Engineer: A loop phenylalanine, next to a glutamate, marks this site on a DUF1877 domain-containing protein from Fusobacterium nucleatum.

The target sequence is: MGMYGSYISLEKKELEKLLNGNKDFDDIESVETLDIDKSWQAIQYLLGGDICEIEGPLGYVVPMLVENAIDCDSEFGVFYITTEQIKEAYDALFPLTKEDLLEKYNFSEMLEDEVYPIVEDDDEKEFFDYIYSYLLEIKEFYKKNIEKELAILFYIS

The starting minibinder is: MNMGQMVQIIFEEIDQIVDNGYSYDELVEIVEGLIDRLAPDFSEEAQDLILSKGKRYIKRRLQ

Folding the sequences together gives this model.
Amino acid sequence: MGMYGSYISLEKKELEKLLNGNKDFDDIESVETLDIDKSWQAIQYLLGGDICEIEGPLGYVVPMLVENAIDCDSEFGVFYITTEQIKEAYDALFPLTKEDLLEKYNFSEMLEDEVYPIVEDDDEKEFFDYIYSYLLEIKEFYKKNIEKELAILFYIS
Amino acid sequence: MNMGQMVQIIFEEIDQIVDNGYSYDELVEIVEGLIDRLAPDFSEEAQDLILSKGKRYIKRRLQ
């Protein structure tokens, strides 16, 4: 059993239907999806954030923004971000190299802080490569959705 | 109520009592009690996330 992070992109007018209460989250018409497995909290932590303490622009990469919570029956919440916020995140993420991120990365601190899904048996280098590969997928997903002027929903399932 | 709202409740409680001389372990027990009383129907995974976030907040406030 695990907690899996998912992004879905949608037309701005579809998001408006959701926010106005004219459509349920389960009924939205998505354009594209990205699944990032269990990597969401570790990525969030690497970029300097944490649940309920998210600030842009890097906090928009795993965008559990309290102010953008959708009114729905979800234990973990469903959160939206606008095309503008997606662009802010992408622009902040773009100049960061793998080496920059590796310098911020601290495996022992993540273990001590009980950052999901890290455990003491994980290999430090393999765990970094795991979360970095999904960060690259988020970056590409954001770029594509900026080009299409789409909004995004993020949720954990 | 969702996980984020529960986390905010925990932060507010810790903020009110952190200066009262409680140890780290005592504050963790208080947080565990809050989760048991206010969010017993949350999944085990959600309760674990809430607790781990509470622990990180306590650690930061005690430093």
């Amino acid at each position: 059993m695990g907690m899996y992070g998912s992004y879905i992109s949608l037309e701005k007018k579809e998001l408006e239907k959701l926010l106005n209460g004219n459509k349920d989250f389960d009924d939205i018409e998505s354009v594209e999806t990205l699944d990032i497995d269990k990597s969401w909290q570790a990525i969030q932590y690497l970029l300097g954030g944490d649940i309920c303490e998210i600030e842009g622009p890097l906090g928009y990469v795993v965008p559990m923004l309290v102010e953008n919570a959708i009114d729905c029956d979800s234990e973990f919440g469903v959160f939206y971000i606008t095309t503008e916020q997606i662009k802010e995140a992408y622009d902040a993420l773009f100049p960061l190299t793998k080496e920059d991120l590796l310098e911020k990365y601290n495996f022992s601190e993540m273990l001590e802080d009980e950052v999901y899904p890290i455990v003491e048996d994980d290999d430090e280098k393999e765990f970094f490569d795991y979360i970095y590969s999904y960060l690259l997928e988020i970056k590409e997903f954001y770029k594509k959705n900026i080009e299409k002027e789409l909004a995004i929903l993020f949720y954990i399932s | 109520m969702n996980m984020g709202q529960m986390v905010q409740i925990i932060f507010e409680e810790i903020d009110q009592i952190v200066d009262n001389g409680y140890s780290y372990d005592e504050l963790v027990e208080i947080v565990e009690g809050l989760i048991d009383r206010l969010a017993p129907d949350f999944s085990e995974e959600a309760q674990d996330l809430i607790l781990s976030k509470g622990k990180r907040y306590i650690k930061r406030r005690l430093q």

How do they meet?

Analyst: All structures and binding outcomes here come from a model, not from measurement. Binder M3, A46 and L49 surround target F76, and binder S43 hydrogen-bonds to target E75. On the binder's third helix, K53, K55, R56, K59 and R60 form salt bridges with acidic target residues. Each variant is compared with the parent, the best design so far.

Engineer: Does M3F+K53Y improve or worsen binding?

Analyst: Neither; it is predicted to be neutral. In the binder's first helix, F3 adds contact with target M64. Binder Y53 trades salt bridges to target D50 and E53 for hydrogen bonds to Q41 and Q44, so gains and losses may cancel.

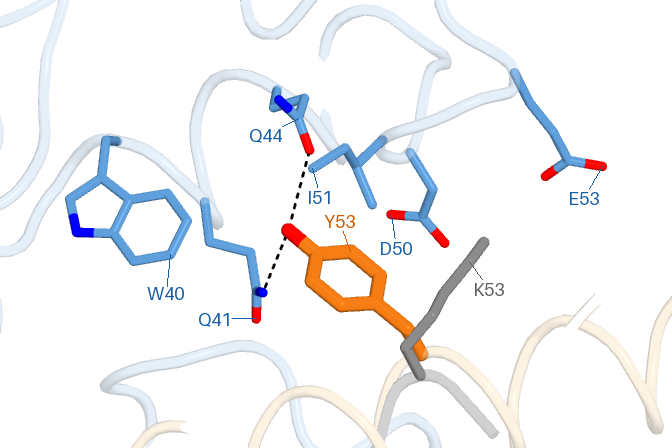
K53Y near target Q41, Q44 and D50, with the old side chain gray, the new one orange and target residues blue. In every panel, a dashed line is a polar contact in that particular model; some don't hold up in repeat predictions, and the text doesn't count them.

Engineer: How does L49F+K53I alter recognition?

Analyst: Predicted recognition worsens. Binder F49 keeps target W40 and F76 but exchanges M3 for Q41. Uncharged binder I53 loses both salt bridges without gaining hydrogen bonds. Either replacement could be responsible.

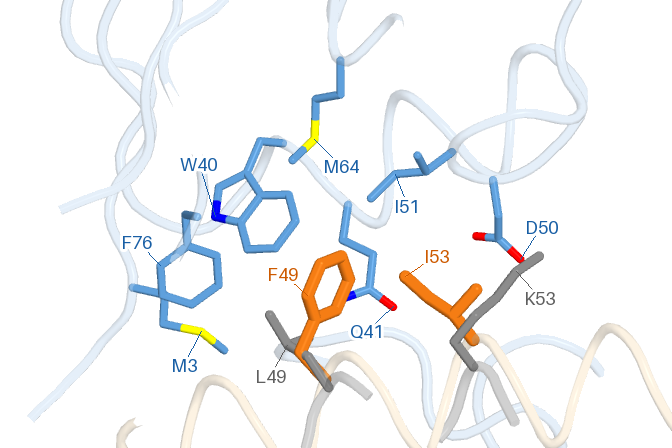
L49F+K53I near target W40, D50, I51 and F76.

Engineer: Does M3K+S43N+K55Y bind more tightly than the parent?

Analyst: No, far less tightly in the prediction, with no reliable placement. Charge at binder position 3, beside target I51 and F76, may be costly, as may losing the salt bridge from binder K55 to target E114.

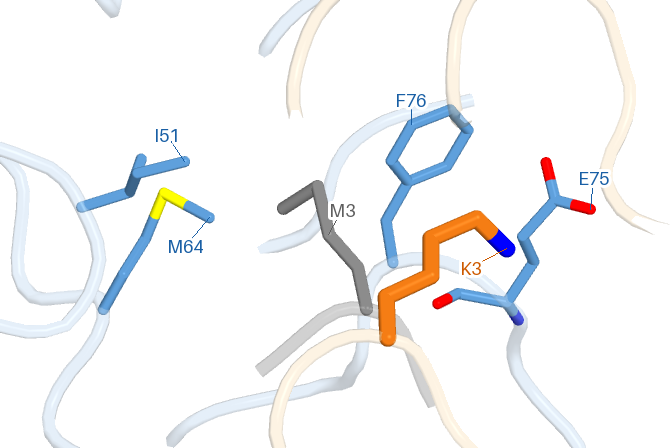
M3K laid onto the parent's pose, near target I51 and F76.

Engineer: Is E45S+L49A+K53V an upgrade?

Analyst: No, a predicted downgrade. Binder S45 still touches target M3, but the short binder A49 no longer reaches target W40 or F76, and binder V53 forms no salt bridges. Both losses plausibly matter.

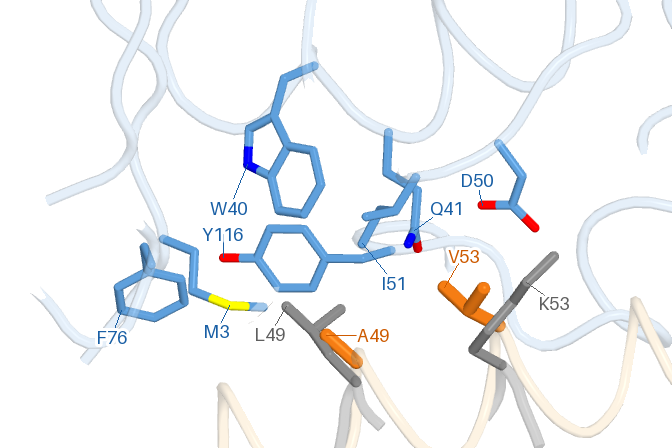
L49A+K53V near target W40, D50 and F76.

Engineer: Can you tell me whether R56E+Y57F improves or worsens binding?

Analyst: It greatly worsens predicted binding. Binder R56 pairs with target D50, whereas E56 puts negative charge beside target D50 and D113, suggesting repulsion. Binder position 57 only grazes the target either way, and the first helix loses contacts.

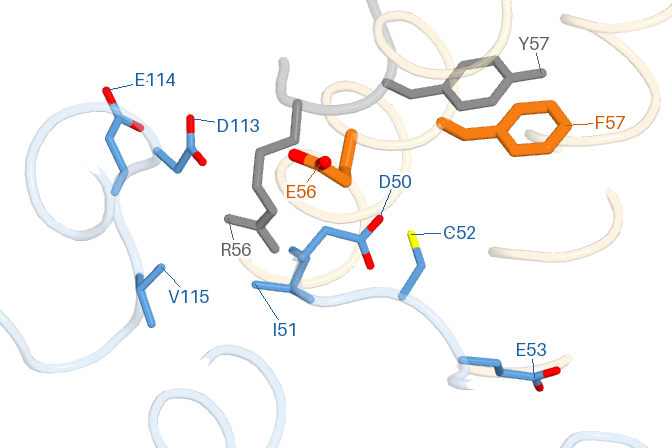
R56E+Y57F near target D50, C52 and D113.

Engineer: What does L49K+Y57H do to recognition?

Analyst: Modelled recognition worsens sharply, leaving no dependable pose. Binder Y57 is peripheral, while L49 lies against target M3, W40 and F76. Burying a lysine there is a likely cost, though it is not tested alone.

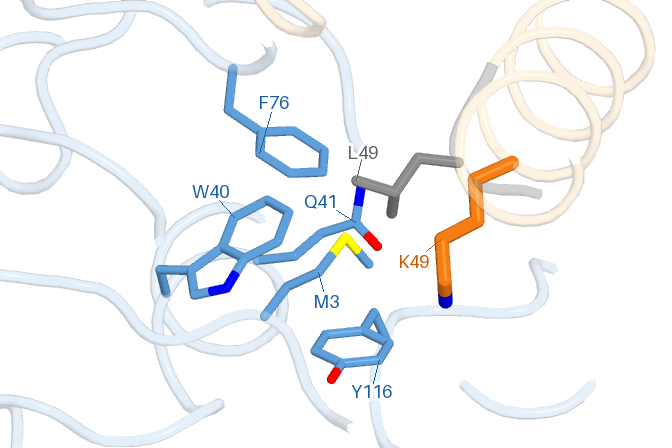
L49K near target M3, W40 and F76.

Engineer: Does N2H+R60W bind more tightly?

Analyst: Yes, it is predicted to, and it becomes the parent. Near the binder's N terminus, N2 only brushes the target, whereas the H2 ring rests on target G77 and F79. Binder W60 gives up the salt bridge to target E53, and the first helix loses packing on target I51, C52 and E53. The histidine may outweigh these losses, but neither replacement is isolated.

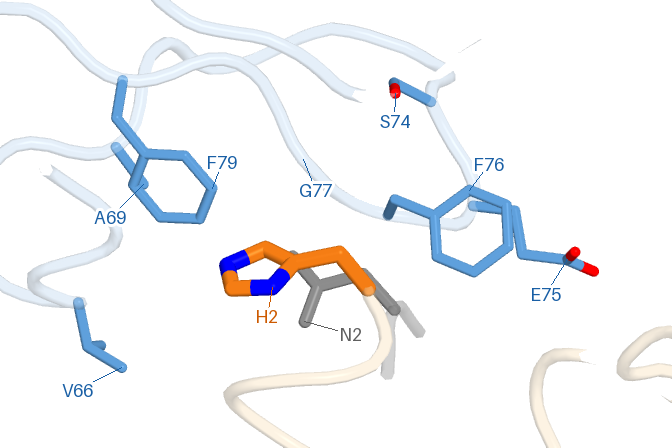
N2H near target G77 and F79.

Engineer: Is M1S+S52Y an upgrade?

Analyst: More of a sidegrade, as modelled. Binder S1 has no stable contact. Binder Y52 reaches beyond serine to pack against target Q41, E114 and V115 and hydrogen-bond to D50, but binder L49 and K59 each lose a partner, perhaps offsetting that.

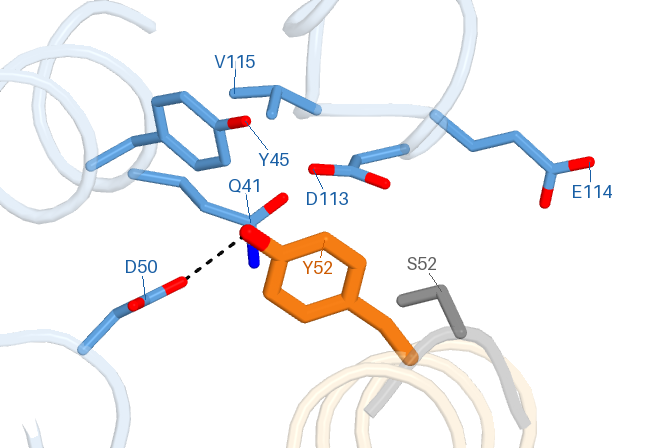
S52Y near target Q41, D50, E114 and V115.

Engineer: Does Q8E+R56S help or hurt binding?

Analyst: Neither; the prediction is neutral. Binder position 8, in the first helix, touches target V66 either way. Binder S56 meets target I51 in place of Y45 and D113, so arginine seems dispensable in this parent.

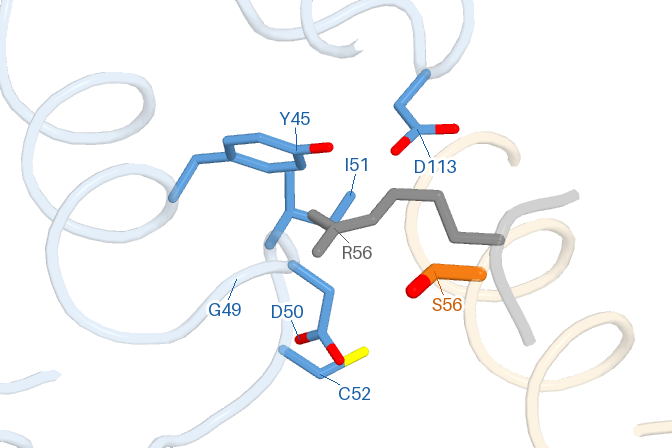
R56S near target Y45, I51 and D113.

Engineer: How does G4F+A46H alter recognition?

Analyst: Computed recognition is far worse, and the placement is uncertain. Binder G4 lies near target V66, and binder A46 sits against target E75 and F76. Either spot may lack room for a ring.

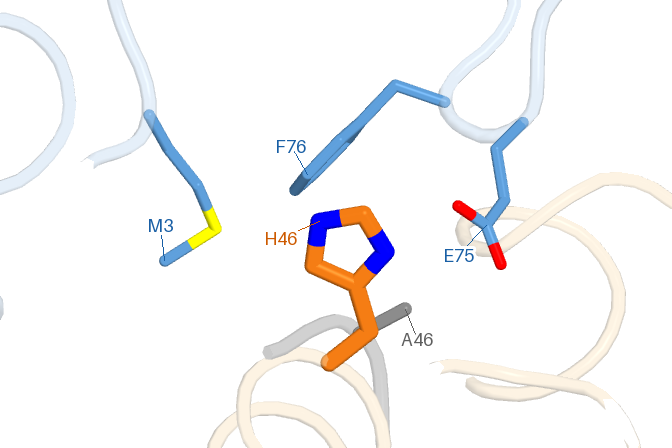
A46H near target E75 and F76.

Engineer: Does M3V+Q16K+K53Y hold the target more tightly?

Analyst: No, about as tightly in the model. Binder V3 keeps the backbone hydrogen bond to target E75 and the packing on F76, while binder position 16 stays off the interface. Binder K53 hardly engages in this parent; Y53 reaches target Q41 and I51, but binder L49 loses target M3.

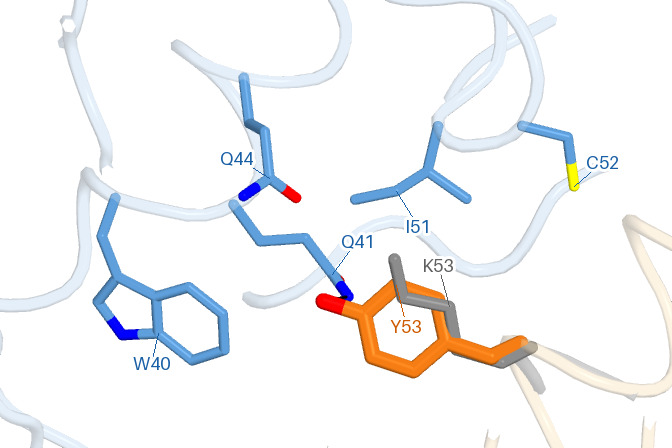
K53Y near target Q41 and I51.

Engineer: Is S43V+E45K+K55L an upgrade?

Analyst: No, a large predicted downgrade, without a trustworthy pose. Valine in the binder's loop lacks the hydroxyl that bonds to target E75, and leucine cannot pair with target E114. The charge also reverses beside target M3, so there are several possible causes.

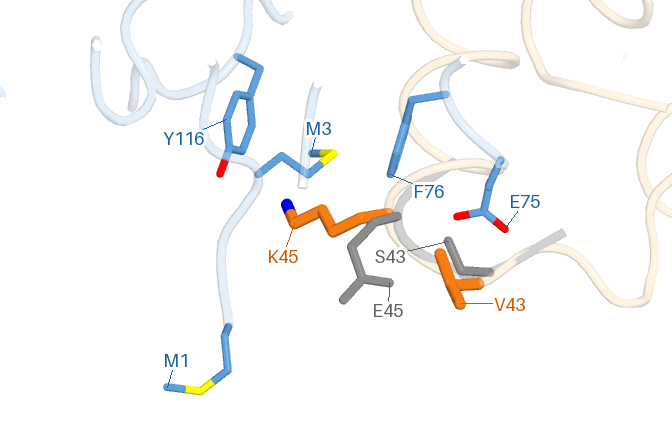
S43V+E45K laid onto the parent's pose, near target M3 and E75.

Engineer: Does M3V+K53Y+R56A improve or worsen binding?

Analyst: It improves predicted binding and becomes the parent. Binder V3 preserves methionine's contacts, Y53 lies against target I51 and C52, and binder A56 meets target I51 instead of Y45 and D113. Since M3V+Q16K+K53Y is neutral, a small nonpolar residue at 56 may help in this combination, though that comparison also differs at 16.

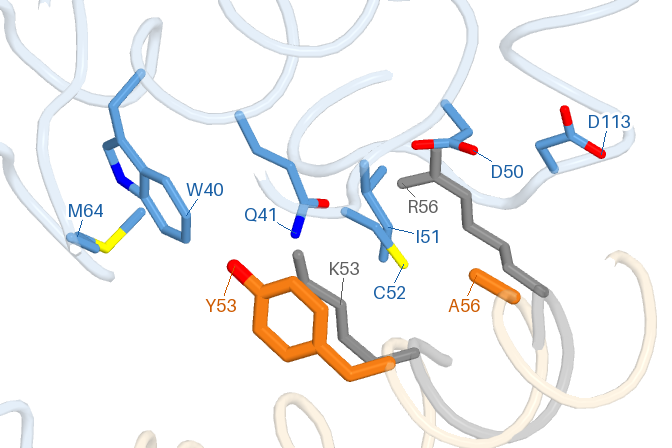
K53Y+R56A near target I51, C52 and D113.

Engineer: How does E45H+S52Y change recognition?

Analyst: It worsens in the prediction. Binder H45 loses glutamate's hydrogen bond to the backbone of target G2, and binder H2 leaves target A69. Binder Y52 adds packing on target Q41, E114 and V115, again with no net benefit for the variant.

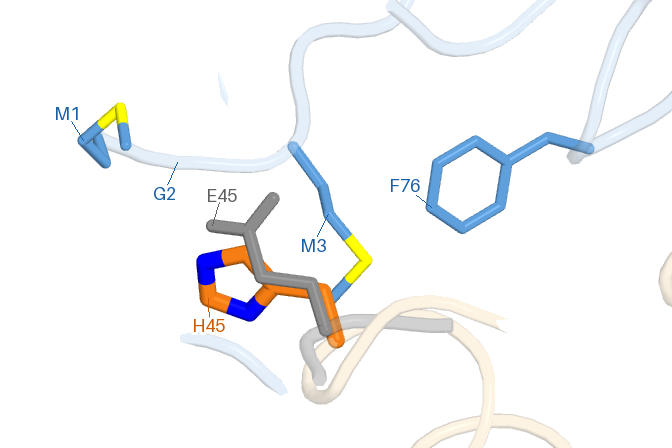
E45H near target G2 and M3.

Engineer: Does E45K+K55E bind more tightly?

Analyst: No, it is expected to bind far less tightly, and in a different pose. Binder K45 pairs with target D71, while binder E55 loses the salt bridge to target E114. The reversed charges probably disfavor the parent's arrangement.

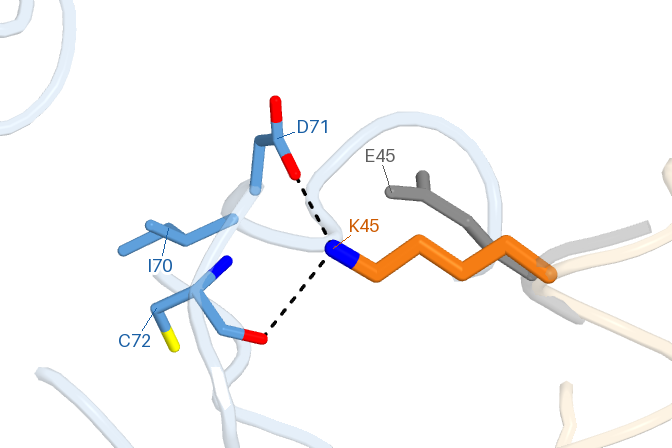
E45K near target D71, with the parent laid onto the new pose.

Engineer: Is D41N+S43R+L49Q an upgrade?

Analyst: No, a computed downgrade. Binder N41 makes no lasting contact, and R43 forms a salt bridge with target E75. Binder Q49 hydrogen-bonds to target Q41 but leaves W40, while binder H2 loses target A69 and F79. The new polar contacts may not repay the lost packing.

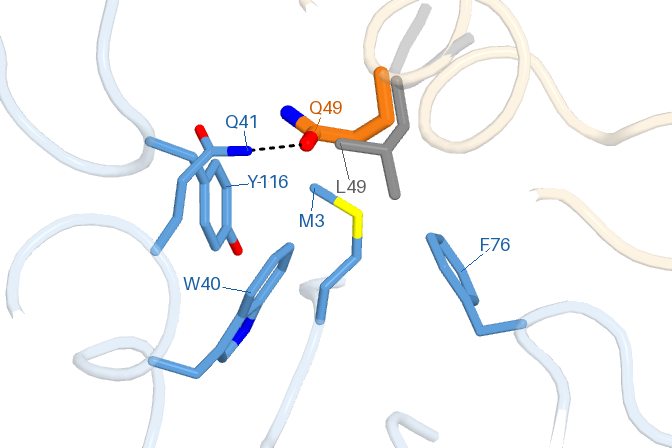
L49Q near target W40, Q41 and F76.

Engineer: Is binding better or worse with Q8L+S43L+A46E?

Analyst: Far worse by prediction, with no settled placement. Binder L43 cannot make serine's side-chain hydrogen bond to target E75, and binder E46 would bring bulk and like charge beside that glutamate. The effect of Q8L near target V66 cannot be separated out.

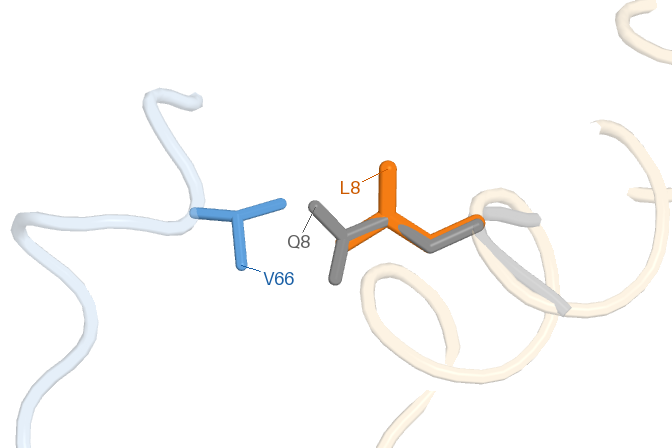
Q8L laid onto the parent's pose, near target V66.

Engineer: How does E45D+W60R alter recognition?

Analyst: Predicted recognition improves, making this the parent. The shorter binder D45 loses the hydrogen bond to target G2 and only skims M3 and F76. Unlike the disengaged tryptophan, binder R60 forms a salt bridge with target D50, a plausible source of the gain, although both replacements arrive together.

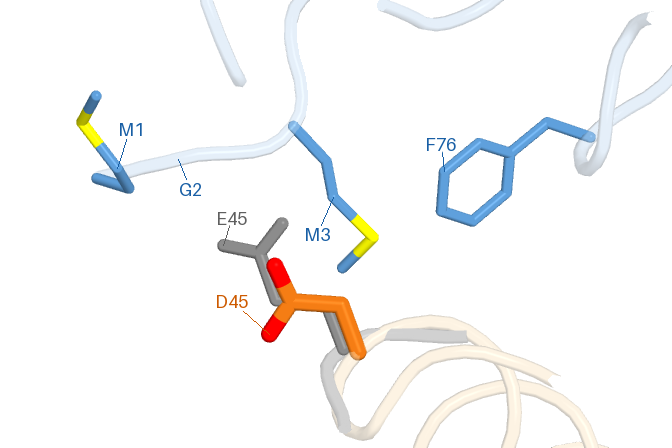
E45D near target G2, M3 and F76.

Engineer: Does S43N+D45L bind more tightly than that parent?

Analyst: No, about as tightly, as modelled, so the parent stays. Binder N43 preserves the hydrogen bonding to target E75, and binder L45 rests against target M3. An acid at 45 therefore seems optional.

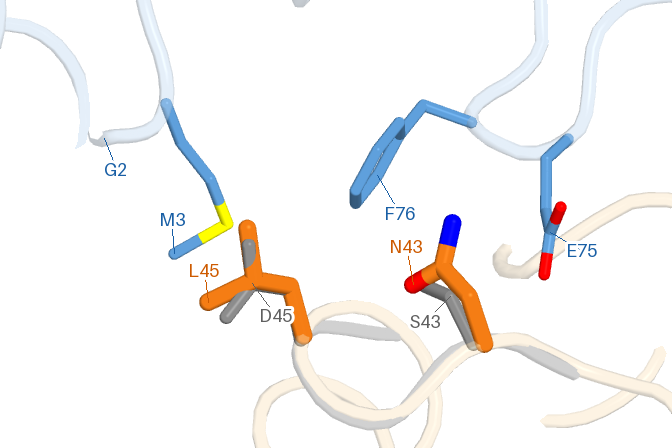
S43N+D45L near target M3 and E75.

Engineer: Which design ranks highest overall?

Analyst: The one carrying N2H+M3V+E45D+K53Y+R56A, with R60 restored. Its predicted binding is far better than the starting design's, and its interface is modelled with confidence.

Its sequence is: MHVGQMVQIIFEEIDQIVDNGYSYDELVEIVEGLIDRLAPDFSEDAQDLILSYGKAYIKRRLQ

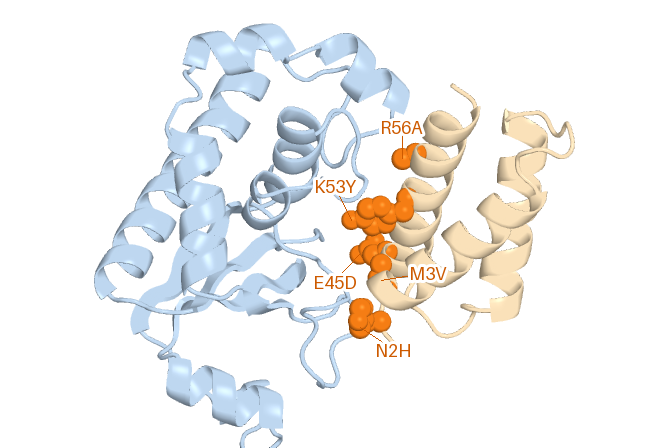
The final complex, with the target pale blue, the binder pale orange and side chains that differ from the start as orange spheres.

Engineer: What does this target want from a binder?

Analyst: The predictions favor nonpolar packing around target F76, from binder V3, a small A46, and L49, which also reaches target W40. They favor hydrogen bonds to target E75, from the binder's backbone at 3 and 43 and from a serine or asparagine side chain at 43. On either side, binder H2 covers target A69, G77 and F79, and binder Y53 and A56 cover target I51. Positive binder residues K55, K59 and R60 pair with target E114, D113 and D50, respectively.

Because the replacements come in groups, the cautions are inferences. On the binder, the predictions argue against bulk at 4 and 46, replacing the leucine at 49, a nonpolar residue at 43, lysine at 45, and acids at 55 or 56, where they would face the target's own negative charges.